The binder covers a mostly helical surface of a DUF4404 family protein from an unclassified Streptomyces: the opening turns of one helix, the loop leading into it and part of a second helix.

Target sequence: MPTHELRTSLTTLREQAADPSLSPGERAHLADLVTRLEAAAAREDHSAEDHSAEGGLLEGLNQSLARFEINHPRIGATLNSIAHSLTSMGV

Starting minibinder, 78 residues: SRKEEAERLAEDFKENNPELVDDHPKNFENILGAFEEGSPEYVVKGYVEDLAIEVEKKGLPDDKETKELISKLLKILN

Predicted structure:
């Protein structure tokens, strides 16, 4: 259930990253986040211990969320859903 | 540490380029934040490009200023 929700949210985020209103910095940042989150999702299929708390992915996601919520509320909501899914999975 | 390097860079820019920092505080927050988080160079460069776009909107296009900022950030990364 959380894994499916995560993948659905990542598909939405990838689509939102094509938004023409994004600045070059925002677009590059979201591309990096999508790459890192997709890698994390693949690791969840294979091993729970590998996403333990070097802590940086969820923390970095939450810091990025604050950055995007102000100018792009829909992207912020998608990032929040992803953060929630990761937390539910024990990340 | 990268956090300490980011703080020194922020202080250096404020001391030497106060108008640029004061006019574009969110752009500098994004640049320094991406650097502090250890983001790839293309992410940091993207946020520097955002700053260059905002500087150009003031009617003063300055690719040299953008290149100097990028070079300074890359120097710290090295």
């Amino acid at each position: 259930m959380p894994t499916h929700e995560l993948r659905t949210s990542l598909t939405t985020l990838r689509e939102q990253a094509a938004d023409p209103s994004l600045s070059p910095g925002e677009r590059a940042h979201l591309a990096d986040l999508v790459t890192r989150l997709e890698a994390a999702a693949a690791r969840e299929d294979h091993s729970a211990e590998d996403h333990s708390a070097e802590g940086g992915l969820l923390e970095g996601l939450n810091q990025s969320l604050a950055r995007f919520e102000i100018n792009h509320p829909r992207i912020g909501a998608t990032l929040n859903s992803i953060a929630h899914s990761l937390t539910s999975m024990g990340v | 540490s990268r956090k300490e390097e980011a703080e020194r860079l922020a202080e250096d820019f404020k001391e030497n380029n106060p108008e640029l920092v004061d006019d574009h505080p969110k752009n500098f927050e994004n640049i320094l934040g991406a650097f502090e988080e250890g983001s790839p160079e293309y992410v940091v460069k993207g946020y520097v490009e955002d700053l260059a776009i905002e500087v150009e909107k003031k009617g003063l296009p300055d690719d040299k200023e953008t290149k100097e900022l990028i070079s300074k950030l890359l120097k710290i990364l090295n």

Nothing here is measured in a lab: all structures and outcomes are computed. Each variant is built on the running best and compared with it, and all mutations are in the binder.

## Glutamine at 50

What does D50Q do in the binder's fourth helix?

It is predicted to weaken binding greatly. Binder D50 hydrogen-bonds to target S23 and the backbone of G25, whereas the glutamine variant cannot be placed reliably. A short, negative side chain probably suits this spot, since the start of a helix exposes backbone NH groups.

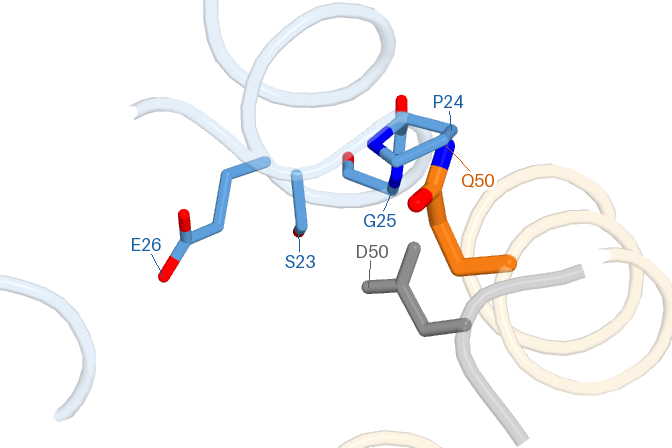
D50Q is laid onto the earlier pose near target S23 and G25, with the old side chain gray, the new one orange and target residues blue. Here and below, any dashes link polar atoms that lie close in one sampled model; the text goes by what most predictions agree on, which may be fewer bonds.

## Asparagine at 50

How does D50N compare with the starting design?

Computed binding goes down sharply, and no dependable pose emerges. Asparagine is about the size of aspartate but neutral, which suggests that the bonds to target S23 and G25 need the carboxylate itself.

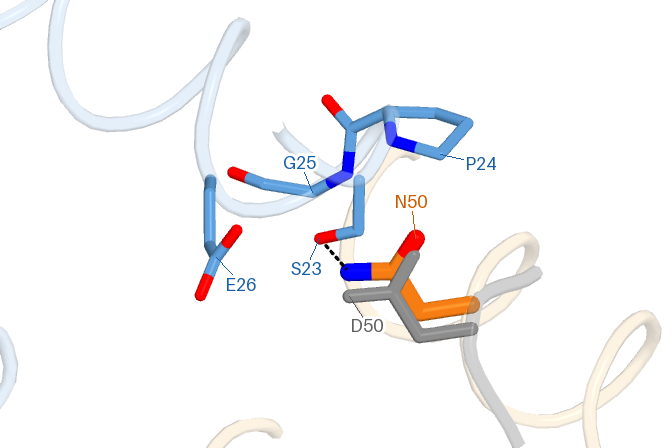
D50N is shown beside target S23, P24, G25 and E26.

## Two loop positions

What happens with S39W+G59A, both in binder loops?

Predicted affinity is much higher, and this becomes the running best. Binder S39 has no steady contact, but W39 lies against target H29, D32 and G60 and hydrogen-bonds to Q63. Binder position 59 has no consistent partner before or after. A large ring bridging both target helices is the likely explanation, though neither mutation is tested alone.

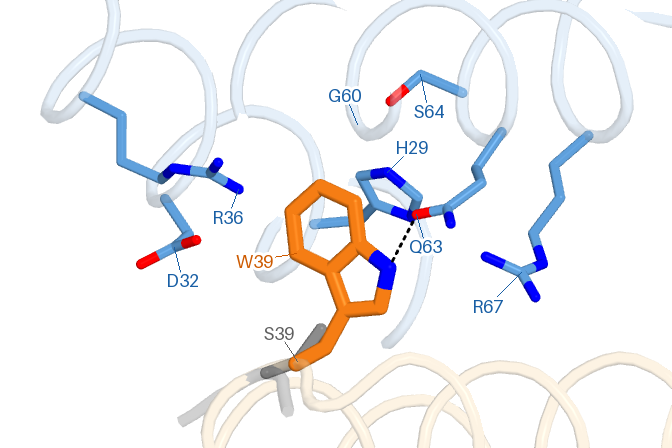
S39W is shown among target H29, D32, G60 and Q63.

## Positions 39, 42 and 53

Does W39S+Y42P+I53E help or hurt?

It is expected to hurt badly. Serine gives up the tryptophan's contacts. In the binder's fourth helix, Y42 rests on target A28 and D32 and hydrogen-bonds to the latter, while proline only grazes A28 and may strain the helix. Binder I53 packs against target P24, which glutamate hardly reaches. Any of these losses could contribute.

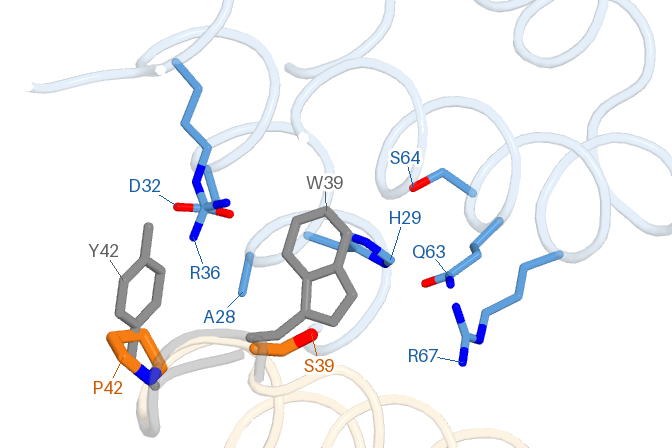
W39S and Y42P appear with target A28, H29, D32 and Q63.

## Positions 26, 50 and 53

What is the effect of K26Y+D50E+I53D?

By the model, this variant is far less likely to bind. Binder E50 still bonds to target S23 and packs against S23 and P24, but loses the G25 backbone bond, perhaps because it is too long. Binder D53 only brushes target P24, and position 26, in the third helix, stays without a steady partner. A new contact between binder W39 and target L33 does not compensate.

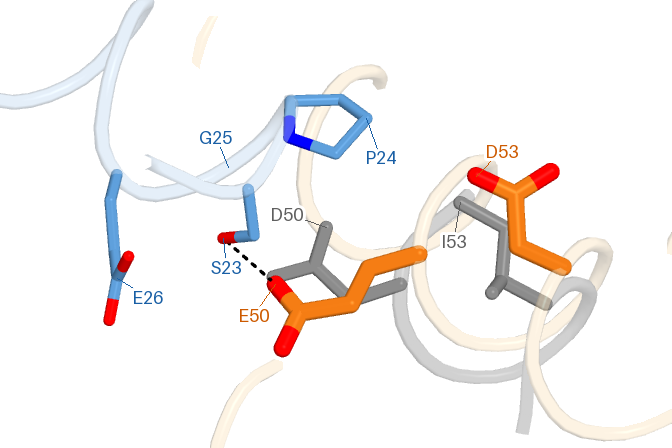
D50E and I53D appear with target S23, P24 and G25.

## Second and third helices

Where does E19K+L20K+G33S leave the design?

It is predicted to strengthen binding, and all three mutations carry forward. Their own contacts do not explain why: binder positions 19 and 20 have no steady ones, and 33 skims target R67 as either glycine or serine. Elsewhere, R67 gains a hydrogen bond from the binder's N30 backbone and packing from its Y47, so the benefit may be indirect.

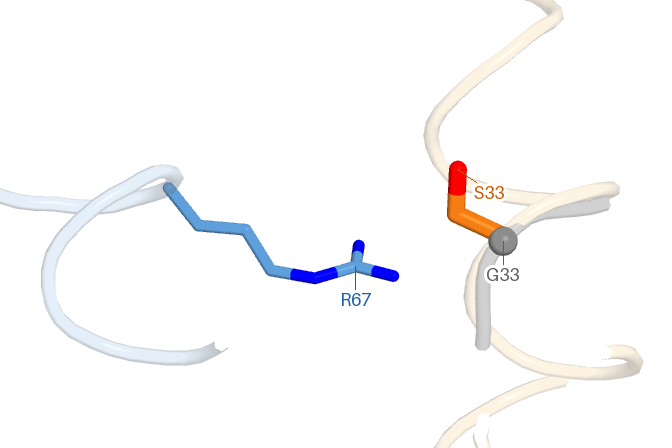
G33S is shown with target R67.

## Glutamine at 47

What does Y47Q do in the fourth helix?

Predicted affinity is much lower. Binder Y47 packs against target G25, H29 and R67 and hydrogen-bonds to H29, while glutamine offers only a hydrogen bond to R67. Target R67 also switches its salt bridge from binder E37 to D50 and loses its bond to binder N30. The ring plausibly organizes this part of the interface.

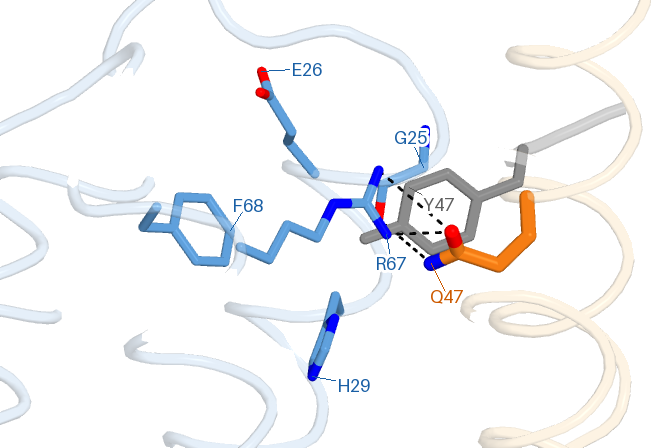
Y47Q is drawn with target G25, H29 and R67.

## Positions 37, 47 and 49

How does E37I+Y47F+E49A fare?

Computed binding falls steeply, with no trustworthy pose. The mutations remove the charge that pairs binder E37 with target R67, the hydroxyl of binder Y47, and most of binder E49, which rests on target P24. Their separate costs are unknown.

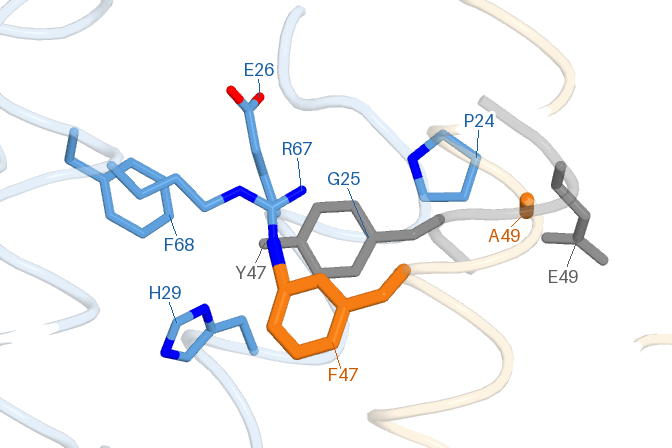
Y47F and E49A are drawn with target P24, G25, H29 and R67.

## Positions 37, 40 and 42

What comes of E37H+P40R+Y42W?

It is expected to hurt severely, and the new contacts are too uncertain to describe. In the running best, binder E37 pairs with target R67, while binder P40 and Y42 sit against target D32. Bulkier side chains might crowd that patch, and histidine cannot replace the negative charge.

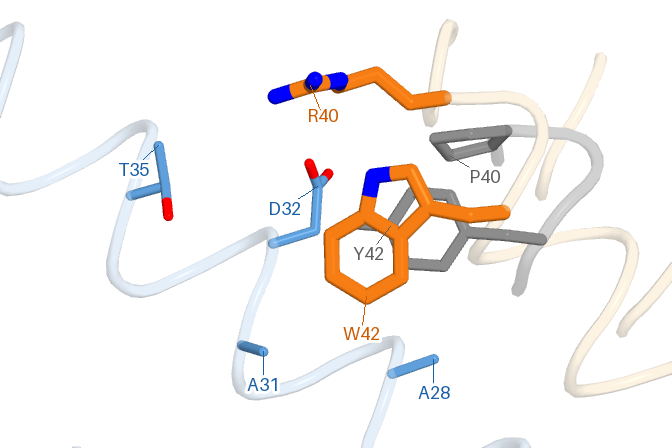
Y42W and P40R are shown near target A28, A31, D32 and T35.

## Positions 47, 49 and 50

Which way does Y47L+E49I+D50Q move the prediction?

The variant is far less likely to bind, by the model, which finds no convincing placement. It replaces the ring on target H29, the glutamate on target P24 and the aspartate bonded to target S23 and G25. Given its earlier result, D50Q alone could account for this.

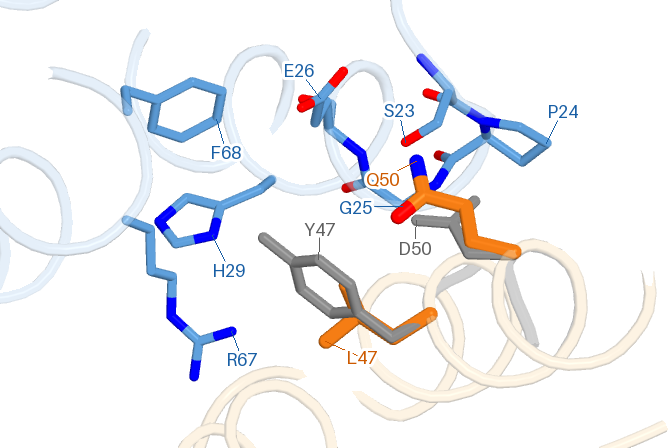
Y47L and D50Q are laid onto the earlier pose near target S23, G25, H29 and R67.

## Lysine at 37

What if E37K reverses a charge in the third helix?

It is predicted to weaken binding. Lysine keeps the packing against target Q63 but loses the salt bridge to R67, which it probably repels. Binder N30 and Y47 also lose their contacts with R67, and binder W39 comes away from target G60.

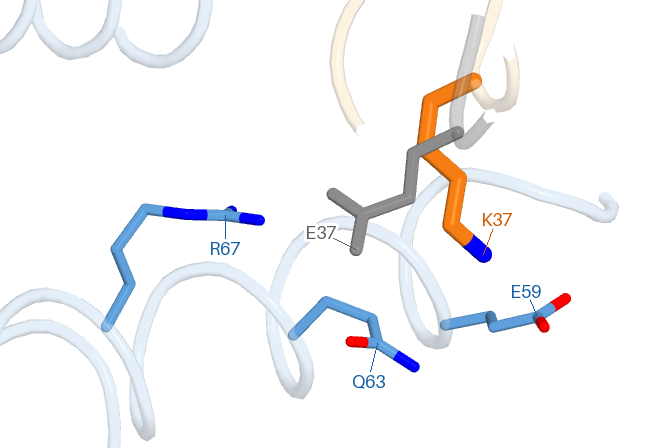
E37K appears with target E59, Q63 and R67.

## Positions 43 and 47

How does the design respond to V43Y+Y47E?

Computed binding goes down a long way, leaving no reliable pose. Binder V43, in the fourth helix, nestles among target A28, H29 and D32, where tyrosine may be too large. Glutamate at 47 meanwhile removes the ring, a loss that could be enough by itself.

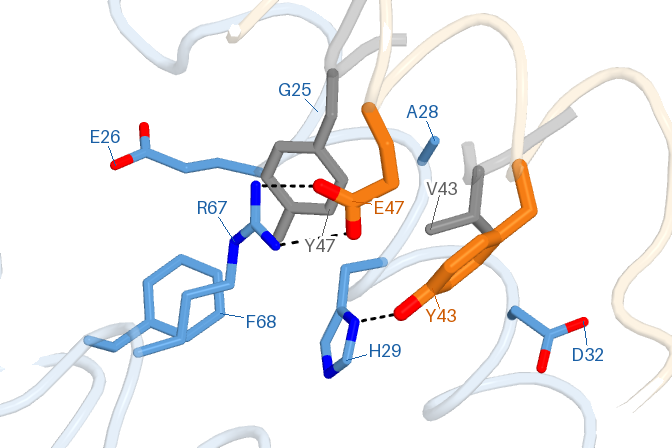
V43Y and Y47E appear with target A28, H29, D32 and R67.

## Positions 37, 42 and 49

What do the more hydrophobic residues of E37M+Y42F+E49F bring?

Predicted affinity is far lower, and the binder's placement is uncertain. Methionine cannot form the salt bridge to target R67, F42 lacks a hydroxyl to offer target D32, and F49 puts a bulky ring where glutamate meets target P24. Lost polar contacts are one plausible cause.

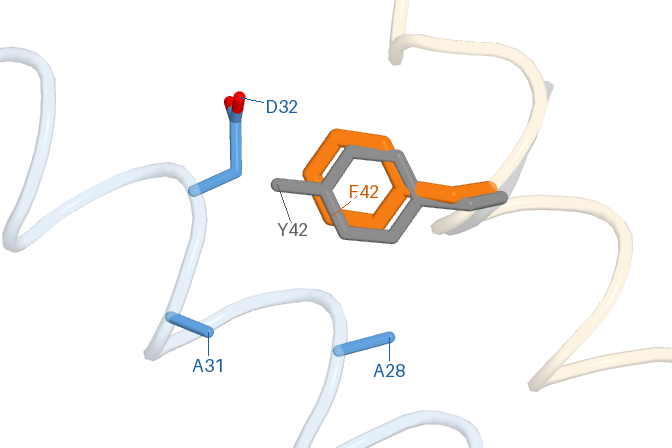
Y42F is laid onto the earlier pose beside target A28, A31 and D32.

## Positions 34 and 50

What happens with A34V+D50N?

The pair is expected to hurt greatly and yields no credible pose. Binder A34, in the third helix, only grazes target R67. Losing the carboxylate at target S23 and G25 is the likelier cause, as the earlier D50N variant suggests.

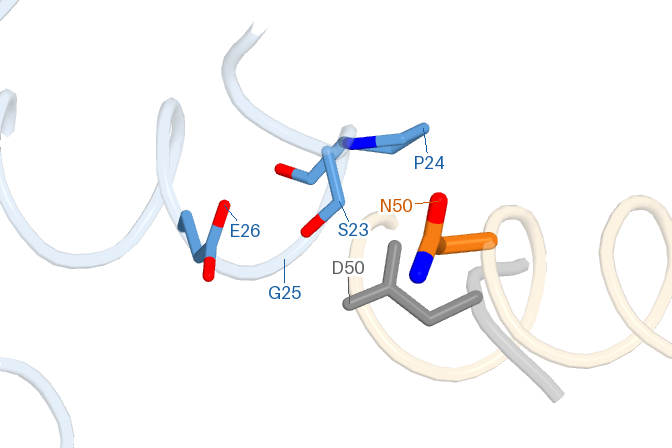
D50N is laid onto the earlier pose beside target S23, P24 and G25.

## Two tyrosines

What does replacing tyrosines through Y42N+Y47F do?

Computed binding goes down. Binder N42 loses the packing and hydrogen bonds with target D32 and scarcely meets A28. Binder F47 still covers target G25, H29 and R67 but no longer bonds to H29. The drop is smaller than with Y47Q alone, suggesting that the ring supplies much of that position's value.

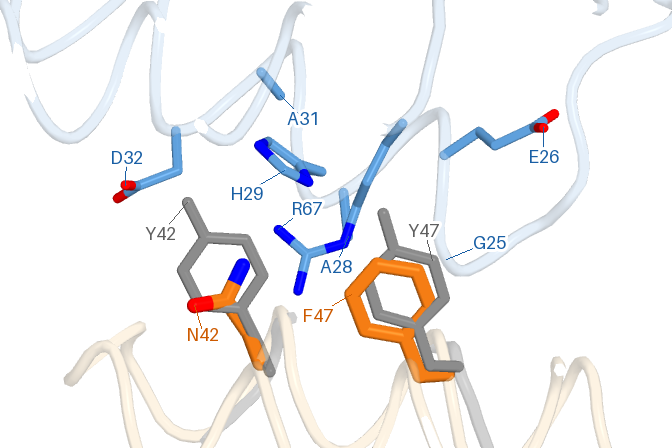
Y42N and Y47F are drawn with target A28, H29, D32 and R67.

## Tyrosine at 24

What does H24Y do in a binder loop?

It is predicted to strengthen binding and becomes the running best. Neither histidine nor tyrosine makes steady contact with the target, so the contacts leave this gain unexplained.

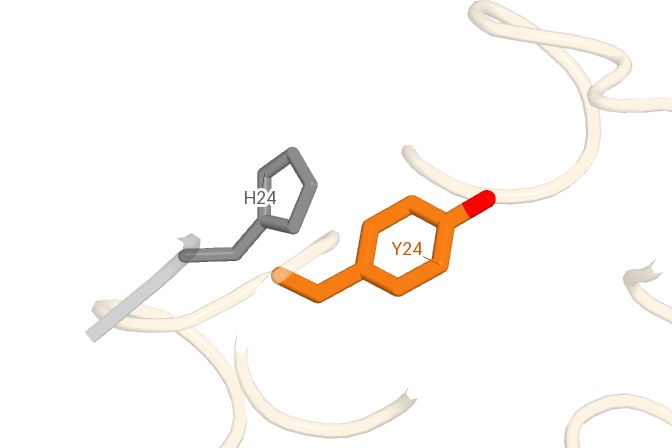
H24Y is shown with no target residue close enough to draw.

## The resulting design

The overall best carries E19K+L20K+H24Y+G33S+S39W+G59A. Its predicted affinity is far higher than the starting design's, and its interface is modelled with confidence.

Final sequence: SRKEEAERLAEDFKENNPKKVDDYPKNFENILSAFEEGWPEYVVKGYVEDLAIEVEKKALPDDKETKELISKLLKILN

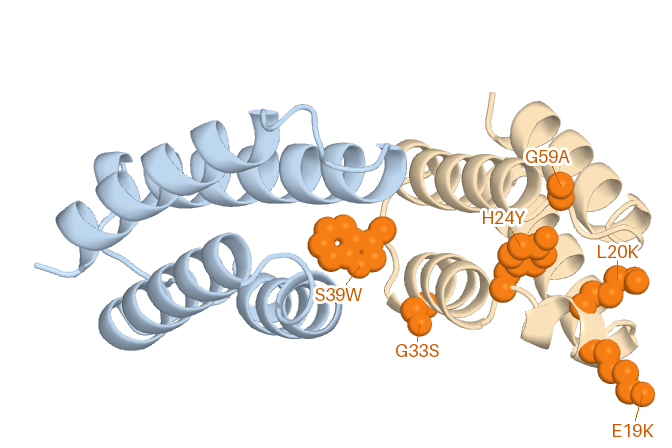
The whole complex shows the target in pale blue and the binder in pale orange, with side chains that differ from the start as orange spheres.

The predictions favor a binder whose fourth helix lies along the target from S23 to D32. At one end, binder position 50 needs aspartate, short and negative, to bond to target S23 and the G25 backbone. Nearby, binder E49 and I53 rest on target P24, and binder G46 makes a backbone hydrogen bond with target G25. Further along, the favored binder residues are an aromatic at 47, preferably tyrosine, over target H29, a compact valine at 43, and a tyrosine at 42 that bonds to target D32.

Toward the second target helix, the predictions favor tryptophan at binder position 39 to span the gap and glutamate at 37 to pair with target R67. The evidence is most direct for binder positions 37, 47 and 50, since the other interface mutations come only in combination. The changes to avoid are neutralizing or lengthening D50, removing the ring at 47 and putting a positive charge at 37, and probably also adding bulk at 40, 42 or 43.